Side-chain variants of a minibinder against a cytoplasmic protein

The site on this cytoplasmic protein posed a problem of mixed chemistry. Hydrophobic side chains lay among aspartates, glutamates and open loop backbone, so a 65-residue minibinder had to cover greasy surface without stranding the polar groups beside it. Nothing was measured: all structures and outcomes here are computational predictions.

Target, possibly one domain of the protein: MTREIEALIEKHSLTHIKEKLLAHVFQCVKVIPTPITNLPIGSSKMGGVPDVSVTFEYPTYEGEPLSFIAQFNLVDLHKTGMKNDLPASGMLYFFYFDNENYEGFHEVYGNEYKRGSWRVMYDDAEQLQQIEGIDAKYPQCCLTFQVVEKLPELFIEDEDDSDRFLQLLEELMPDQYDNHQIFGEPFSVQNEVFEEMQEHVGAHHSDITLLFQVDSDEKNCHMAWGDMGMLYFCMANEDIKLRRFDKACCLLQSC

Starting binder and initial lead: MPGMTKPEKEQYVKDLLNEATADIERTPAQIAAGNSPELEQRLYDLKMLYQGYKRILLYRIAKFK

Predicted starting complex, target first:
């Protein structure tokens, strides 16, 4: 809530730049994984194996299966009340080639040459089943979606104000350790994610949506992206409206 | 930082932060000595670098223990 952020601005003695800070407040959906053994078919999950229609064809890259990252039940996502242009129902799936034994320059770094090394898929089928014949790479976690307000990284020229701002961010977002996120501004650990994605997505950075930011989360998900890094699945706003999920792009950034 | 342990990465970034801090502290005196707009741009760039290192240290390296 903007009111909570206003209180933090006052608490941390930042009222002289309050308008600047409030102009950058954004909403997003925090994704909270919890390891679980039994999960109903069609639930939102990270890890495990996907719940898919009988016509589903499991994606591969150079003859190897992609690793299943997550599926979102879009009914659950829309129940959060977060306004968005994703389909009102159905399943959205995320896959990434996470094979530490695969030799090549694509390891740990995303680029345009790895178009087939990730996949975002949408399916509105009503009949789903747990896929057979696929080994899970990551433990299964159920997902909780929570709408939150955040502030992005901002350059603040005055050093004392910058330190106060970092303390405000720590209090506002104390759980940055497991920063899995849908929508909003990405947490960039290298160059600005949306700016880096412009040529890959084919859209201006202001017209790009963060579909899913996947953090390194070894504790819950056994996921590690480079050196304490993240994956970012992004898509042009227009392609979302047109349901062109094959136009999604993926970037890995590493510390 | 490839090939470093987490404690080694933490110390590496702390060292970079300390170097940036020392440079930031020295630069205003150089500007006061009548130096150029180039030194003012360098101070701005150093502050950006300092804030980037501090953010990465606080939100990534220190918290990934």
């Amino acid at each position: 809530m903007t009111r909570e952020i206003e209180a933090l601005i006052e608490k941390h003695s930042l009222t002289h730049i309050k308008e600047k800070l409030l102009a950058h407040v954004f909403q997003c959906v925090k994704v909270i994984p919890t390891p679980i053994t039994n999960l109903p078919i069609g639930s939102s999950k990270m890890g495990g194996v996907p719940d898919v229609s009988v016509t589903f064809e499991y994606p591969t890259y150079e003859g190897e299966p992609l690793s299943f990252i997550a599926q979102f039940n879009l009914v659950d996502l829309h129940k959060t009340g977060m306004k968005n242009d994703l389909p009102a129902s159905g399943m959205l799936y995320f896959f990434y080639f996470d094979n530490e034994n695969y030799e090549g320059f694509h390891e740990v770094y995303g680029n345009e040459y790895k178009r087939g090394s990730w996949r975002v898929m949408y399916d509105d089928a009503e009949q789903l089943q747990q896929i057979e014949g696929i080994d899970a790479k990551y433990p299964q976690c159920c997902l909780t979606f929570q709408v939150v307000e955040k502030l992005p990284e901002l350059f603040i020229e005055d050093e004392d104000d910058s330190d106060r701002f970092l303390q405000l961010l720590e209090e506002l977002m104390p759980d940055q350790y497991d920063n899995h996120q849908i929508f909003g501004e990405p947490f960039s650990v290298q160059n600005e994610v949306f700016e880096e994605m412009q040529e890959h997505v084919g859209a201006h950075h202001s017209d790009i949506t963060l579909l899913f930011q996947v953090d390194s989360d070894e504790k819950n998900c056994h996921m590690a992206w480079g050196d304490m890094g993240m994956l970012y699945f992004c898509m042009a706003n227009e392609d979302i409206k047109l349901r062109r999920f094959d136009k999604a792009c993926c970037l890995l950034q590493s510390c | 930082m490839p090939g470093m342990t987490k404690p080694e990465k933490e110390q590496y970034v702390k060292d970079l932060l300390n170097e940036a801090t020392a440079d930031i502290e020295r630069t205003p005196a150089q500007i006061a000595a009548g130096n150029s707009p180039e030194l003012e741009q360098r101070l701005y760039d150093l502050k950006m670098l300092y804030q980037g290192y501090k953010r990465i240290l606080l939100y990534r390296i220190a918290k990934f223990k």

K47→R + Y59→E was predicted to diminish binding. On the binder's second helix, K47 had rested on target F155, while Y59 lay against target L169, Q176 and F187. The mutant could not be placed reliably. A carboxylate probably suited that largely nonpolar patch poorly, though the mutations were not separated.

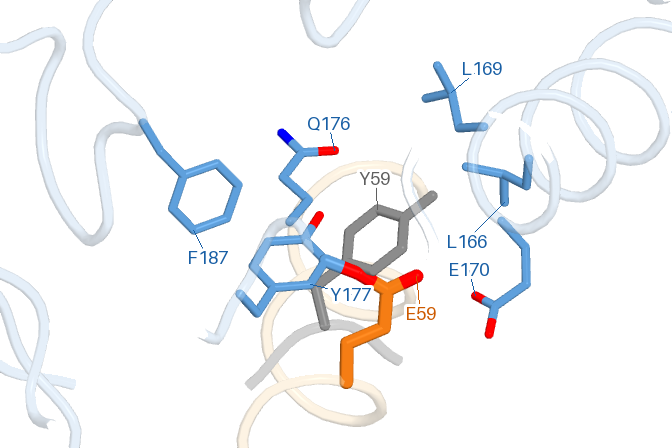
Y59→E near target L166, L169 and F187, with the old side chain gray, the new one orange and target residues blue. These views use one predicted model apiece and draw its polar contacts as dashes; the text goes by what most predictions agree on, which may be fewer bonds.

R60→D came out behind in the prediction. The arginine, also on the second helix, had paired with target D215, hydrogen-bonded to the backbone of target M228 and touched target F187 and C255. No dependable pose emerged, but aspartate presumably lacked the reach and brought the wrong charge toward D215.

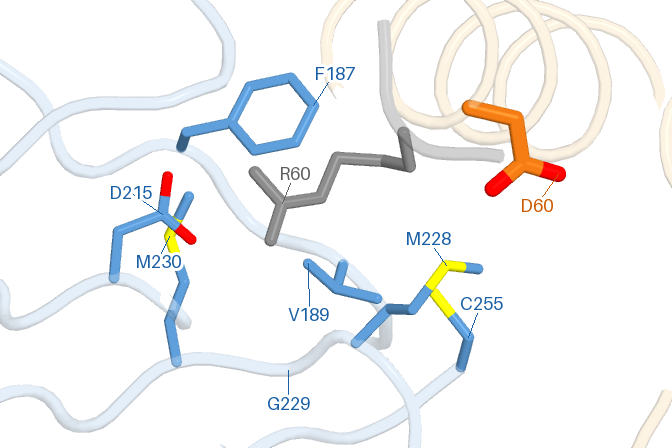
R60→D with target F187, D215, M228 and C255.

The prediction for I56→A + I61→V was weaker binding. Binder I56 had covered target V189, whereas I61 only grazed target M228. Trimming both second-helix side chains may have cost hydrophobic contact, although the mutant's placement was too uncertain to show it.

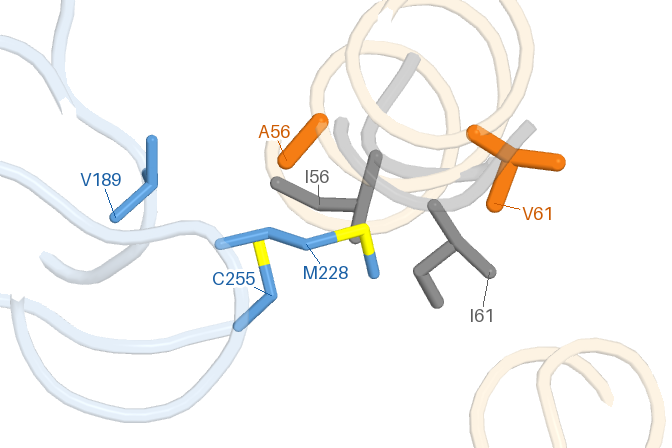
I56→A + I61→V beside target V189, M228 and C255.

R60→N + K63→M was predicted to be damaging. It removed the positive charges that had paired with target D215 and E170, respectively, and left no convincing bound arrangement. Neutral replacements could not make those salt bridges, a plausible cost that could not be assigned to either position alone.

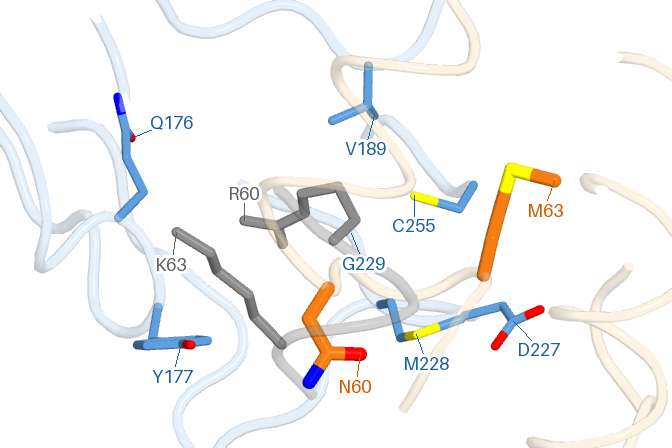
R60→N + K63→M laid onto the earlier design's pose, near target Y177, M228 and C255.

R55→E also diminished predicted binding. Midway along the second helix, R55 had paired with target E153, leaned on target F187 and hydrogen-bonded to the backbone of target S188. The glutamate's position was unresolved, but repulsion from E153 was a reasonable inference.

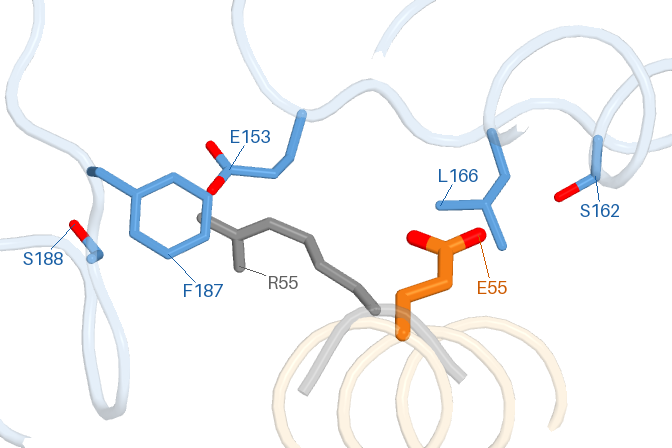
R55→E with target E153, F187 and S188.

K47→Y + Y59→T fell behind the starting design in the prediction. The binder exchanged the lysine over target F155 for a ring and gave up the ring that reached target L169 and F187. Threonine may have been too short for that patch, though a double mutant without a trustworthy pose could not settle this.

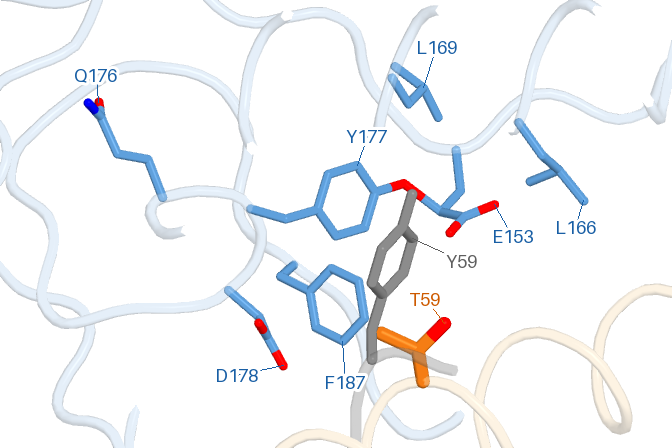
Y59→T near target L169, Q176 and F187.

With K54→Y + R55→L, binding was predicted to weaken. Binder K54 had touched target L166 and paired with target D163, next to the salt bridge from R55 to target E153. The new contacts were indeterminate. Losing both charges, or accommodating the new shapes, could have been responsible.

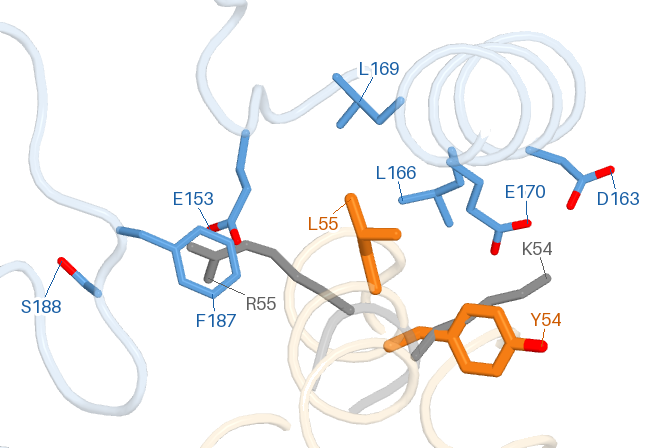
K54→Y + R55→L among target E153, D163, L166 and F187.

Y59→F was predicted to boost binding and became the current lead. Removing the hydroxyl sacrificed a hydrogen bond to the backbone of target L166, but the ring kept target L169, Q176 and F187 and added E170. Elsewhere, binder K47 paired with target E157 and binder L58 met L166, while binder F64 left target S216. The patch apparently preferred a plain aromatic ring, perhaps because a buried hydroxyl must first shed its water.

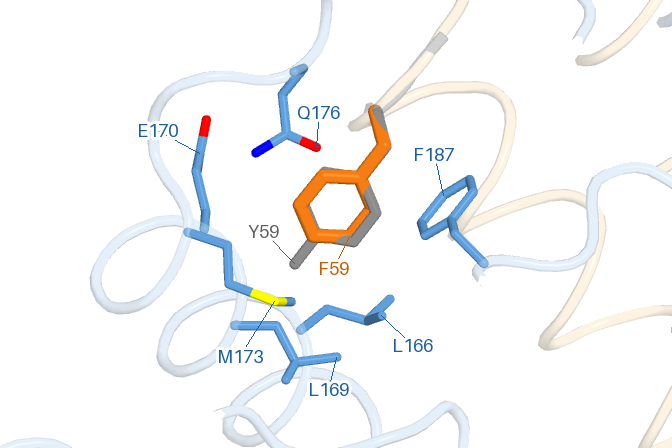
Y59→F with target L166, L169, E170 and F187.

Q51→R + K65→R, made with F59 retained, came out far behind in the prediction. On the second helix, Q51 had fitted against target F155 and S162, hydrogen-bonding to target E159 and the backbone of target I156. The binder's terminal K65 had paired with target E218. No reliable pose resulted. Since arginine preserved the terminal charge, disruption at position 51 seemed the likelier cause.

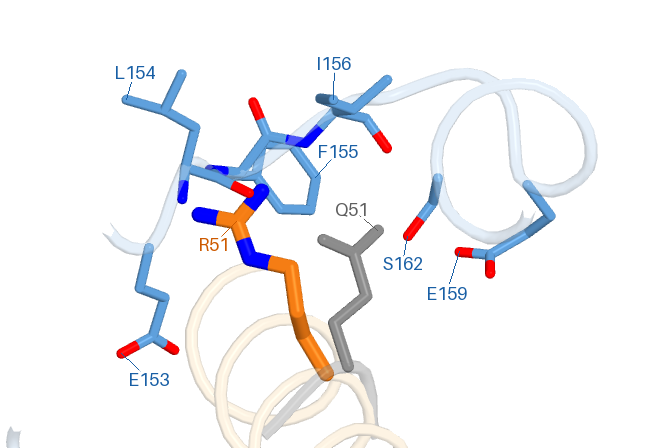
Q51→R laid onto the earlier design's pose, beside target F155, I156, E159 and S162.

Q51→R + R55→Y was predicted to be severely damaging. It replaced both the glutamine bonded to target I156 and, one helical turn away, the arginine paired with target E153. Two bulky neighbors may have fitted poorly, but the complex was too ill-defined to confirm crowding.

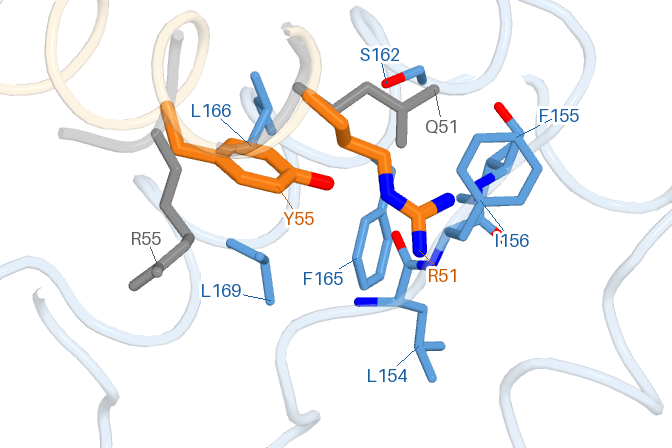
Q51→R + R55→Y laid onto the earlier design's pose, near target F155, I156 and L166.

Y50→I + R55→V came out ahead in the prediction, and both joined F59 in the current lead. Binder Y50 had touched target E159, whereas isoleucine found no lasting partner. V55 kept target F187 but gave up the polar bonds to target E153 and S188, which were thus dispensable here. Binder Q51 gained a hydrogen bond to the backbone of target L154, and binder I56 lost target V189. Smaller neighbors may have let Q51 settle against the loop, although neither mutation could be credited alone.

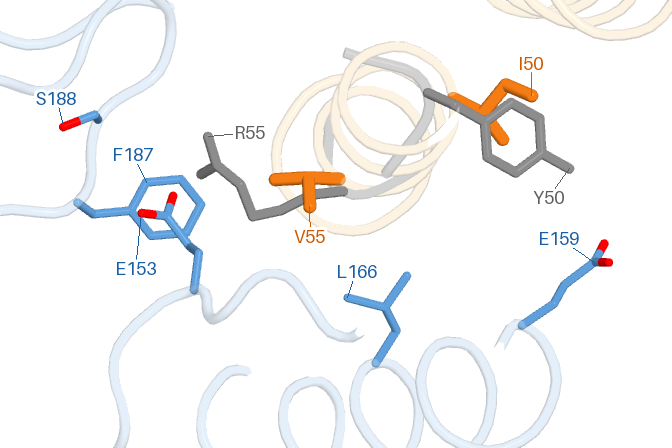
Y50→I + R55→V with target E153, E159, F187 and S188.

Predicted binding dropped sharply with K9→V + F64→V. On the first helix, V9 still touched target D227 and M228 but could not reproduce lysine's salt bridge to D227. At the end of the second helix, V64 kept M228 but no longer reached target S216. The lost charge pair, the smaller hydrophobic surface, or both probably accounted for the drop.

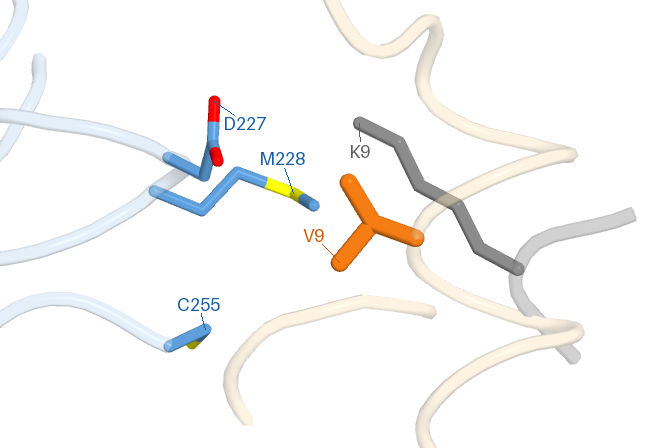
K9→V beside target D227, M228 and C255.

Y44→L + F59→R was predicted to diminish binding greatly. Binder L44 retained tyrosine's contacts with target F155 and E157. R59, however, left target L169, E170 and M173 for a salt bridge with target D215 and hydrogen bonds to target backbone at Y177, M228 and G229. The binder shifted, and its R60 lost its own bonds to D215 and M228. The new arginine appeared to compete for its neighbor's partners while vacating the ring's patch.

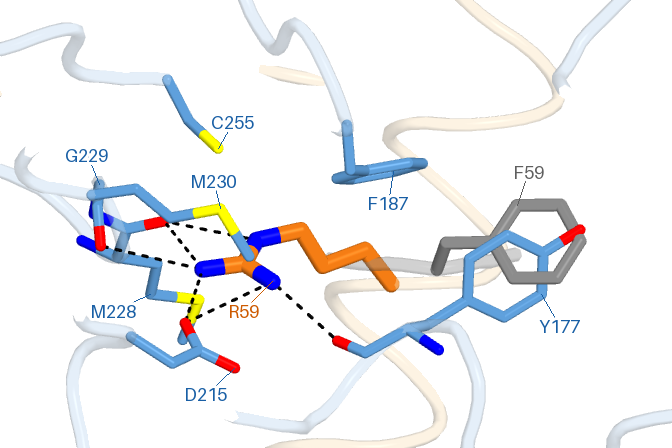
F59→R with target Y177, D215, M228 and G229.

K6→L + P28→K was predicted to be advantageous, and both were carried into the current lead. Neither first-helix position had made persistent contact before. Now L6 brushed target M228 and K28 formed a salt bridge with target E159. Binder K47 also came to rest on E159, giving up its salt bridge to target E157. The added charge plausibly suited this acidic stretch, but its effect was not isolated.

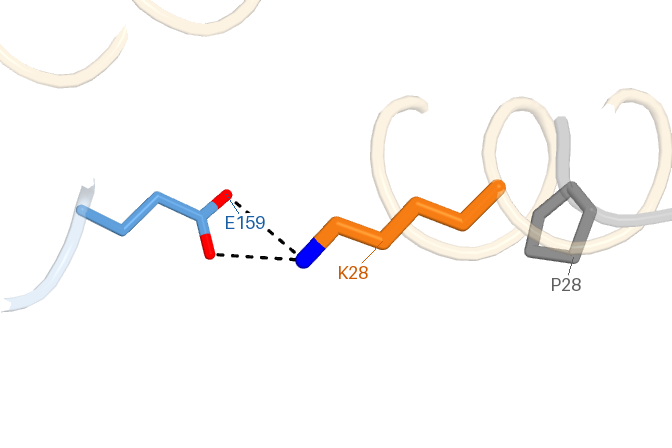
P28→K and target E159, with the old binder laid onto the new pose.

Q51→R + L58→F finished far behind the current lead in the prediction. Binder F58 touched target L166 as leucine had. R51 gained a salt bridge to target E153 and bonded to the backbone there and at L154, but lost glutamine's hydrogen bonds to target I156 and S162. Binder R60 also lost target F187. Every mutant containing R51 fared badly, suggesting that glutamine's fit mattered more than added charge, though Q51→R was never tried alone.

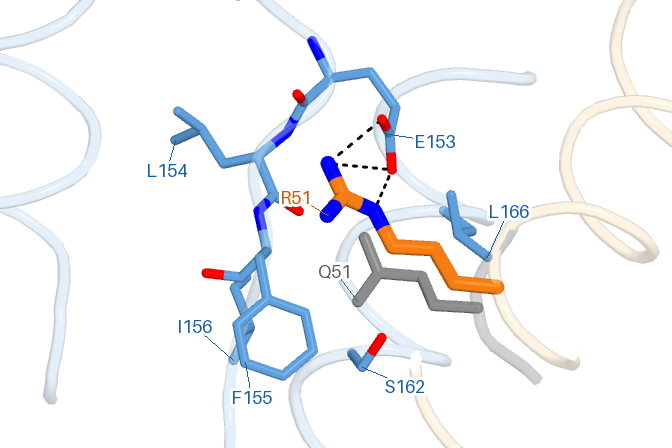
Q51→R with target E153, L154, I156 and S162.

The best design carried K6→L + P28→K + Y50→I + R55→V + Y59→F. It came out far ahead of the start in the prediction, with a confidently modelled interface.

Its sequence: MPGMTLPEKEQYVKDLLNEATADIERTKAQIAAGNSPELEQRLYDLKMLIQGYKVILLFRIAKFK

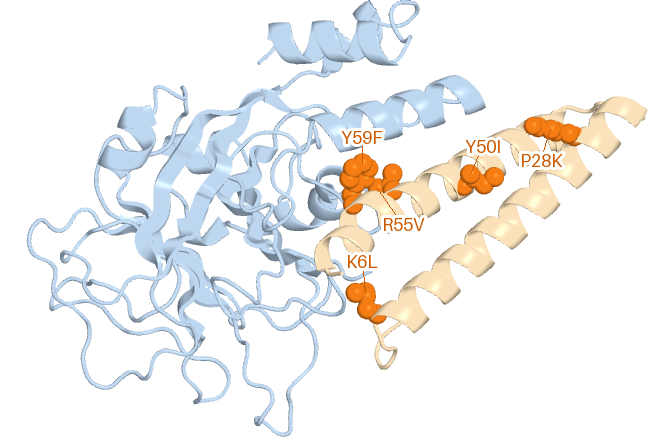
The final complex, with the target pale blue, the binder pale orange and side chains that differ from the start as orange spheres.

Overall, the predictions favored an interface carried by the binder's second helix: glutamine at 51 to hydrogen-bond with the target loop around I156, phenylalanine at 59 against target L169 and F187, and arginine at 60 to reach target D215 and the M228 backbone. In the best design, binder Y44, K47 and M48 covered target F155, a small hydrophobe sufficed at 55, and a ring at 64 lay on target M228. Lysines at 9, 28, 54 and 63 met the surrounding acids. The predictions disfavored acidic residues at 55 and 60 and, on the less direct evidence of paired mutations, arginine at 51, small or charged residues at 59, and shortening 9 with 64 or 56 with 61.